The starting design is a nanobody (VHH) of 118 residues, modelled against a largely helical face of the phosphocarrier protein HPr from Bacillales.

Starting nanobody: QVQLQESGGGLVQPGGSLRLSCAASGFTVRDYEMSWVRQAPGEGREWVSSILPIVGDTYYADSVKGRFTIARDNVKNTLYLLMDSLKSDDTAVYYCARFDLDTKELSWGQGTQVTVSS

Target: MIEKKIVVQLAHGLHARPAANFVKVATSFSSEIKIIKNEKNVNGKSIMGIMAAAIGKGEEITLITDGVDEQEAMAALEKALTAQE

This is the structural model for those sequences.
């Protein structure tokens, strides 16, 4: 299990388009993926759960990857959250 | 072309149970993430549960874990939400939702009212 605090750098946060990209990346891994915002757990493979969390630019979230490919998942998903738009 | 119609809501006492249904047409529910979302009076929409496409892994908001069950019937092309141990905090309009990851299109039904009061 890997846990990392990440500041979202996407210009409009994790809204529909970048959320869809995040989920497509997350579902390519067998690891469980969780996002924690303000102590609420969000499933990283559910597009509707992510959009409902209303994660904005500059917000700090905790990303958790847990599984056999957890290192690869963390690297790919951190990149998705910090990529320039 | 895409249509979602929720039904099964009603008035129930605390501790009671309800089954919500969402009849879908214009697409195959198995192929999409299908979700239940609710909106309580004076509040924004809150995600409740999702079932992922194909394999059908299920996920729930912490507030409903252990009490609600999302299910789909691929023959009837219908999504269900089985609600047990209902509380007053569960009072809301419940919406069935489909999100298309490729087109980024979100589709909703018109909602069904669930009221939990003694």

Residues are numbered sequentially along each chain, not by an antibody scheme. All three CDRs and the binder's framework Trp47 gather around the target stretch from Asn43 to Met51, while CDR3 also reaches the target helix bearing Arg17, Ala20, Val23 and Lys24. Every structure and outcome here comes from computation, and none has been measured in the laboratory. Each round makes a substitution in the parent, the best design so far.

Round 1. The binder's Arg30, in CDR1, has no lasting contact with HPr. What does R30S do?

Prediction: Predicted affinity is essentially unchanged, and the parent stays. Ser30 does not engage the target either, which probably explains why the position is indifferent to the swap.

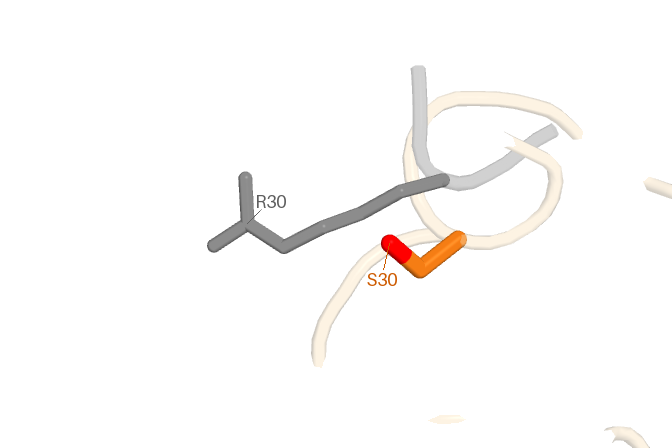
R30S, with the old side chain in gray and the new in orange; target residues, blue in the close-ups, are too distant to be drawn here. Each close-up shows one of several predicted models, with close polar atoms joined by dashes; the description keeps to bonds found in a majority of the models.

Round 2. In CDR2, Ser50 hydrogen-bonds to the target's Ser46. How does S50T fare, keeping the hydroxyl and adding a methyl group?

Prediction: It comes out far behind in the prediction. No reliable binding pose emerges, so there are no new contacts to inspect, but a branched side chain may be too wide here.

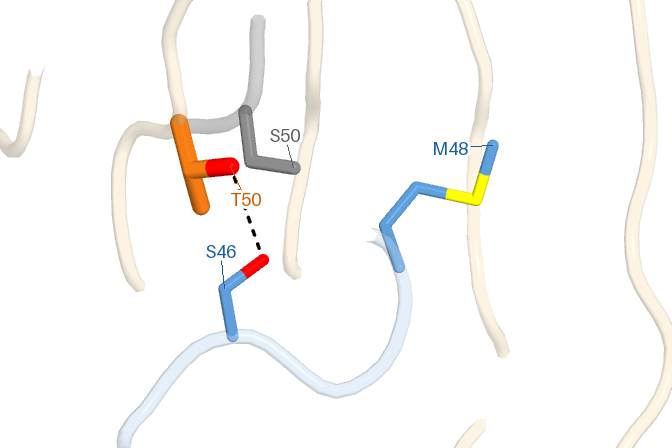
S50T beside the target's Ser46 and Met48.

Round 3. Asp102 of CDR3 forms a salt bridge with the target's Lys24. What follows when D102K reverses the charge?

Prediction: Predicted binding is weaker, and the variant's placement is uncertain. The likely cause is the loss of the salt bridge, perhaps compounded by repulsion between the lysines.

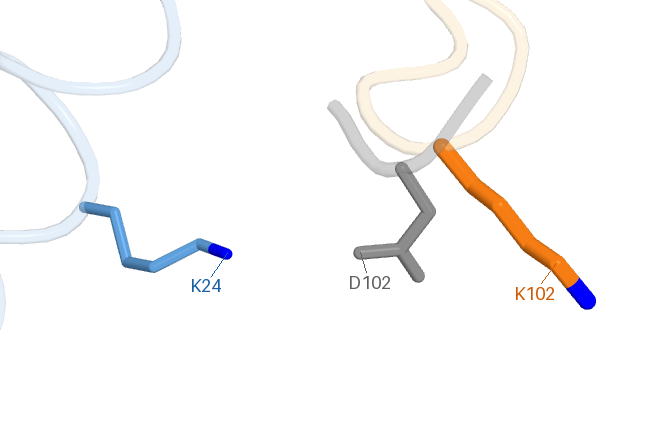
D102K with the target's Lys24.

Round 4. Glu33 in CDR1 lies against the target's Ser46, hydrogen-bonding to it and to the backbone of neighboring Ile47. What is the effect of E33W?

Prediction: Predicted affinity falls sharply, and the complex cannot be modelled with confidence. Tryptophan is bulky and cannot accept hydrogen bonds as a carboxylate does, so it presumably dismantles this polar anchor.

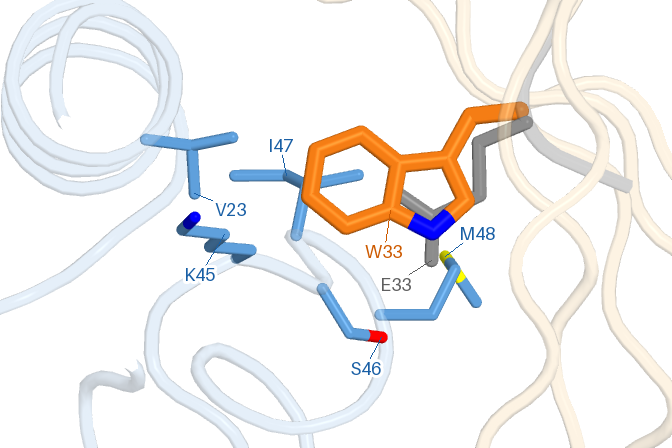
E33W laid onto the parent's pose, with the target's Val23, Lys45, Ser46, Ile47 and Met48.

Round 5. Leu101 of CDR3 nestles among the target's Ala20, Val23, Lys24 and Ile47. How does an aromatic ring, L101Y, compare?

Prediction: The two are about level in the prediction, so leucine stays. Of those target residues, Tyr101 keeps only Ile47, and the binder's Asp102 loses its salt bridge. Contact with the target's Lys45 passes from the binder's Leu52 to its Tyr59, and the binder's Lys65 nears the like-charged target Lys34. These shifts do not readily explain the tie.

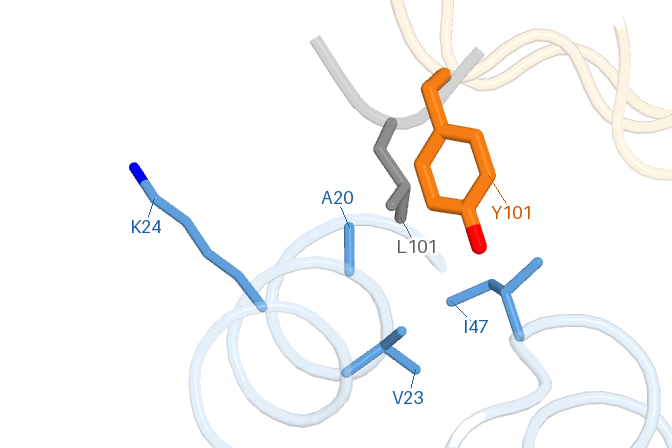
L101Y among the target's Ala20, Val23, Lys24 and Ile47.

Round 6. What if the same leucine, between the target's Ala20, Val23, Lys24 and Ile47, gives way to a smaller ring in L101H?

Prediction: This variant is expected to be a much weaker binder, and it has no dependable pose. Since tyrosine is tolerated, the trouble is probably histidine's polarity in a greasy patch more than the ring itself.

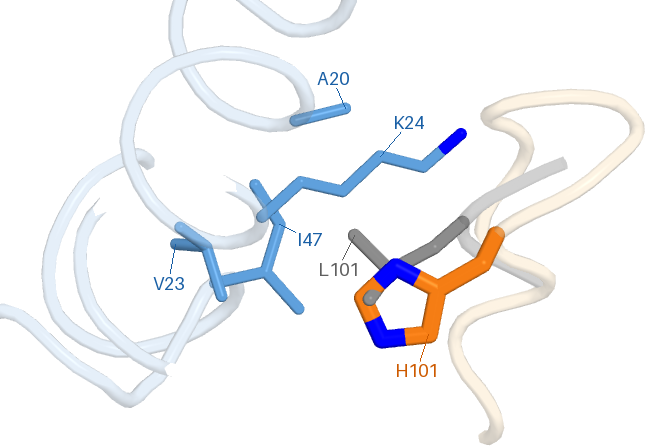
L101H laid onto the parent's pose, with the target's Ala20, Val23, Lys24 and Ile47.

Round 7. Further along CDR3, Leu106 rests on the target's Met48. Where does L106D leave the design?

Prediction: Far behind in the prediction, with no convincing fit. Aspartate likely gives up the hydrophobic contact and brings a charge that is costly to shield from water.

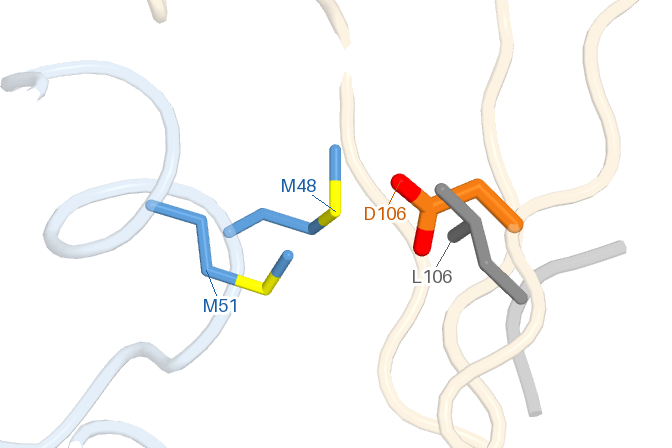
L106D near the target's Met48 and Met51.

Round 8. The binder's Asp102 pairs with the target's Lys24. What happens with a large neutral side chain, D102W?

Prediction: Predicted affinity falls, and the binding mode is unclear. Lysine and tryptophan both do worse here, which points to the missing negative charge as the shared cause.

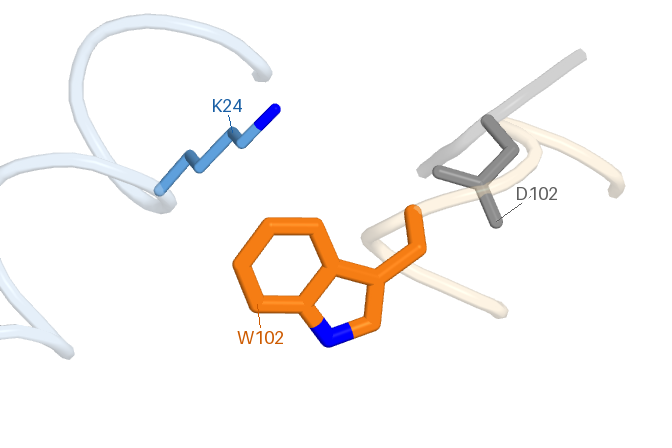
D102W with the target's Lys24.

Round 9. Tyr59 in CDR2 leans on the target's Asn43. What comes of Y59L?

Prediction: Predicted binding is stronger, and Y59L is carried forward in the new parent. Leu59 still touches the target's Asn43. A smaller side chain may settle more easily there, though the contacts alone do not account for the gain.

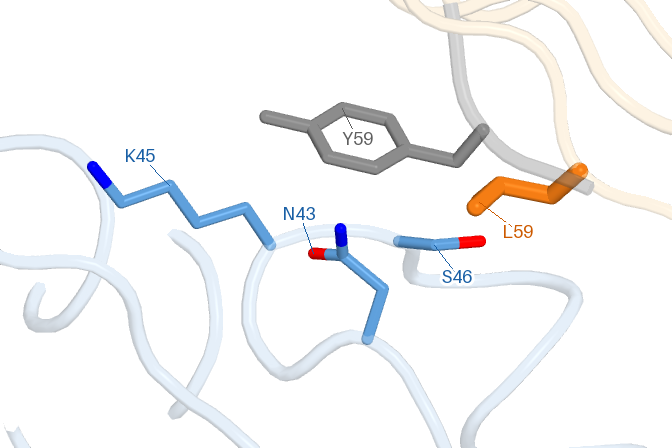
Y59L beside the target's Asn43, Lys45 and Ser46.

Round 10. In this parent, Ser35 of CDR1 only grazes the target's Met48. How does the much larger side chain of S35W perform?

Prediction: Predicted affinity drops steeply, and no trustworthy pose is found. The space beside the methionine is probably far too small for an indole ring.

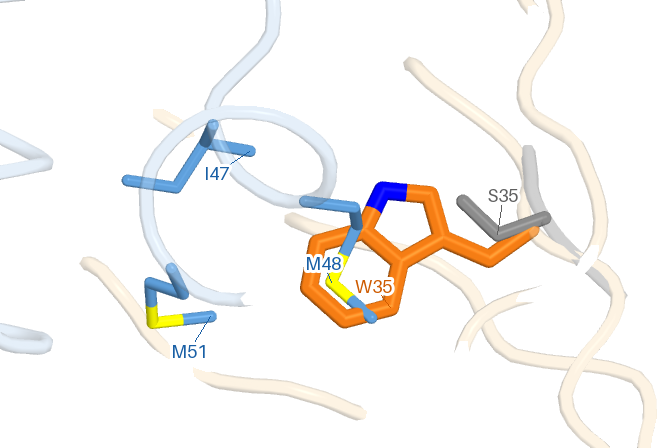
S35W laid onto the parent's pose, with the target's Ile47, Met48 and Met51.

Round 11. The binder's Leu106 still sits against the target's Met48. What does L106K, long and positively charged, bring?

Prediction: The variant is expected to be a weaker binder. Lys106 makes only glancing contact with the methionine. Both charges are thus disfavored here, although lysine's hydrocarbon stem may make it less damaging than aspartate.

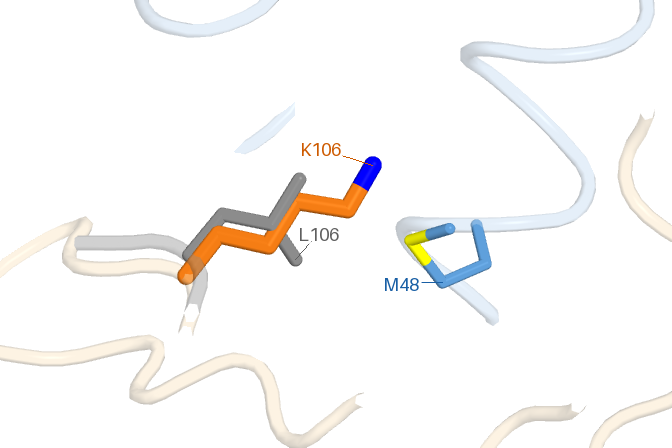
L106K with the target's Met48.

Round 12. The binder's Leu101 contacts the target's Ala20, Val23, Lys24 and Ile47, and its backbone now hydrogen-bonds to that lysine. How does a flexible hydrophobic residue, L101M, compare?

Prediction: It comes out behind in the prediction. Met101 loses the target's Val23 and the backbone hydrogen bond, and the binder's Asp102 loses its salt bridge. Other contacts shift both ways, including a regained hydrogen bond from the binder's Ser50 to the target's Ser46. Tyrosine shed similar contacts without penalty, so the reason is uncertain; methionine's flexibility may carry a cost.

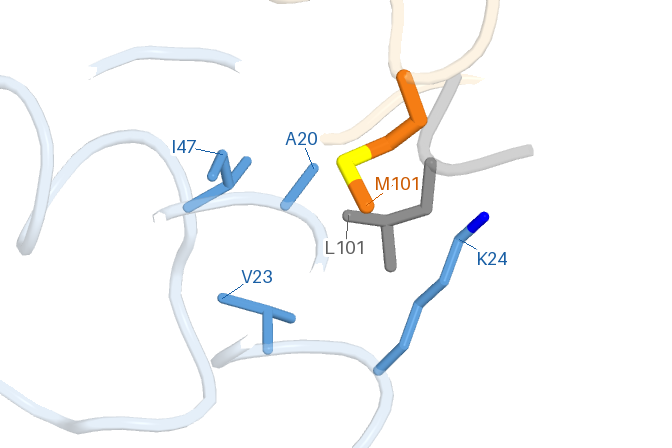
L101M among the target's Ala20, Val23, Lys24 and Ile47.

Round 13. Leu52 in CDR2 lies along the target's loop residues Lys45 and Ser46. What does L52Y do there?

Prediction: Predicted binding is much weaker, with no well-defined placement on HPr. A long, rigid ring plausibly crowds the loop.

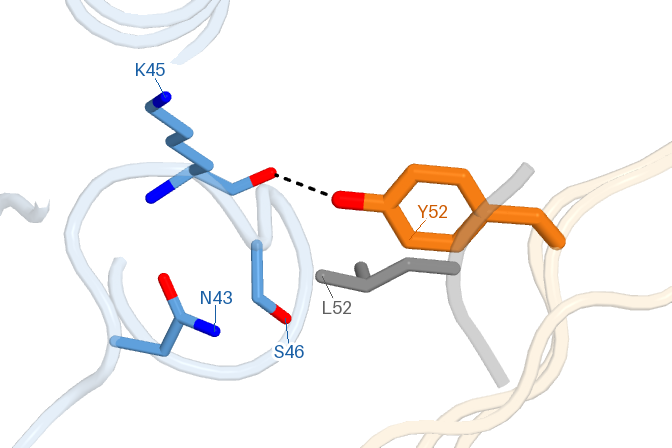
L52Y near the target's Asn43, Lys45 and Ser46.

Round 14. Phe99 of CDR3 presses against the target's Ala20, Ile47, Met48 and Met51. What is the result of enlarging its ring with F99W?

Prediction: Predicted affinity falls a long way, and the pose is unresolved. Phenylalanine seems to fill this hydrophobic site already, leaving little room for a second ring.

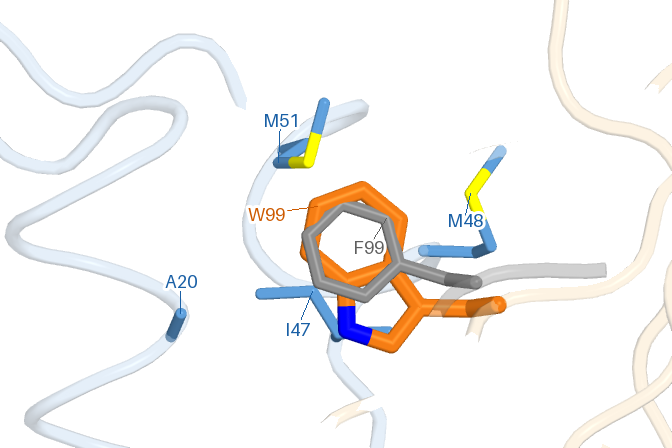
F99W with the target's Ala20, Ile47, Met48 and Met51.

Round 15. Lys104 in CDR3 touches the target's Arg17 and Ala20 and lies near its Lys24. How does K104V fare?

Prediction: Predicted affinity rises, and K104V joins Y59L in the parent. Val104 keeps contact with the target's Arg17 and Ala20 and adds its Ala16. The substitution probably relieves repulsion from this positively charged helix while giving the alanines a nonpolar partner.

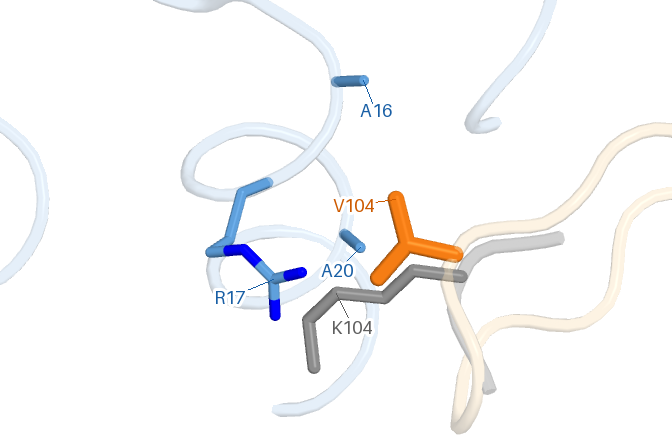
K104V against the target's Ala16, Arg17 and Ala20.

Round 16. The binder's Glu33 now contacts the target's Ser46 and Met48, with hydrogen bonds to that serine and to the target backbone at Ile47 and Met48. What happens when E33D keeps the charge on a shorter side chain?

Prediction: The design comes out far behind in the prediction. Asp33 touches the target's Ile47 but makes none of those hydrogen bonds. The target's Ser46 bonds to the binder's Trp47 instead and parts from the binder's Leu52. Charge alone appears insufficient without glutamate's reach.

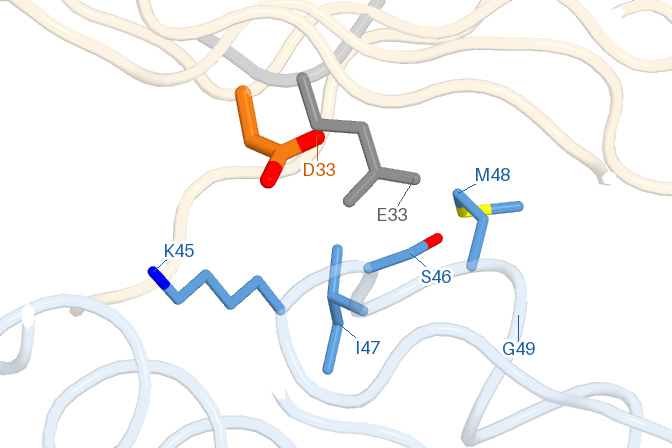
E33D with the target's Lys45, Ser46, Ile47, Met48 and Gly49.

Round 17. The binder's Ser35 just brushes the target's Met48. What does a modest increase in bulk, S35V, produce?

Prediction: Predicted binding is weaker, so serine stays. Val35 does make fuller contact with the methionine, so the contacts do not explain the loss. Taken with the tryptophan result, it suggests a tight space where added bulk is unwelcome.

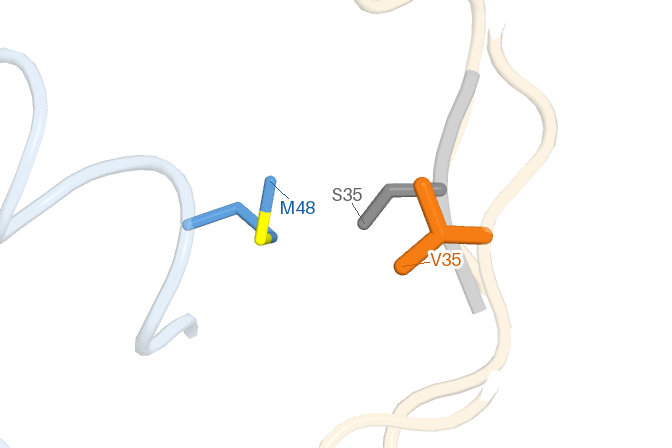
S35V with the target's Met48.

The best design overall is Y59L/K104V. It is expected to be a much stronger binder than the starting nanobody, and its interface is modelled with moderate confidence.

Final sequence: QVQLQESGGGLVQPGGSLRLSCAASGFTVRDYEMSWVRQAPGEGREWVSSILPIVGDTLYADSVKGRFTIARDNVKNTLYLLMDSLKSDDTAVYYCARFDLDTVELSWGQGTQVTVSS

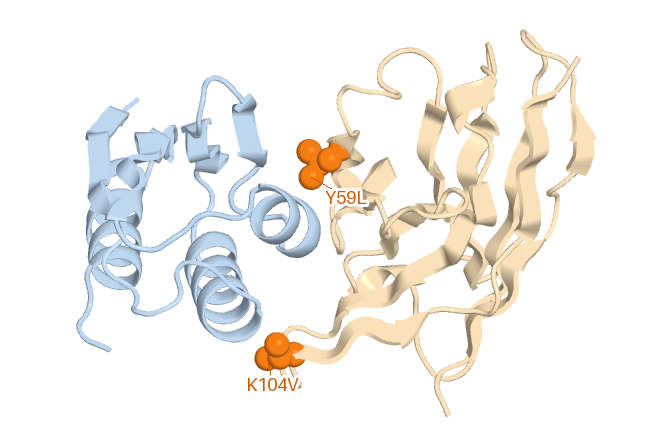
The whole final complex, with HPr in pale blue, the nanobody in pale orange and the Y59L/K104V side chains as orange spheres.

On this face of HPr, the predictions favor a precise polar anchor surrounded by closely fitting hydrophobic side chains. The anchor is the binder's Glu33, long enough to hydrogen-bond with the target's Ser46 and the backbone of its Ile47 and Met48. Around it, the binder's Trp47, Phe99, Leu101 and Leu106 cover the nonpolar surface formed by the target's Ala20, Val23, Ile47, Met48, Met51 and Ala52. Binder position 101 accepts tyrosine about as well as leucine, but does worse with methionine and far worse with histidine.

Toward the edges, the predictions prefer leucines at binder positions 52 and 59, facing the target's Asn43, Lys45 and Ser46. Opposite the helix carrying the target's Arg17 and Lys24, they prefer a compact nonpolar valine at binder position 104 and aspartate at 102, although the salt bridge is not among the final model's contacts.

The changes to avoid in the binder, going by these predictions, are positive charge facing that helix, either charge at 106, a shorter acid or a bulky aromatic at 33, and extra bulk at Ser35, Ser50, Leu52 or Phe99.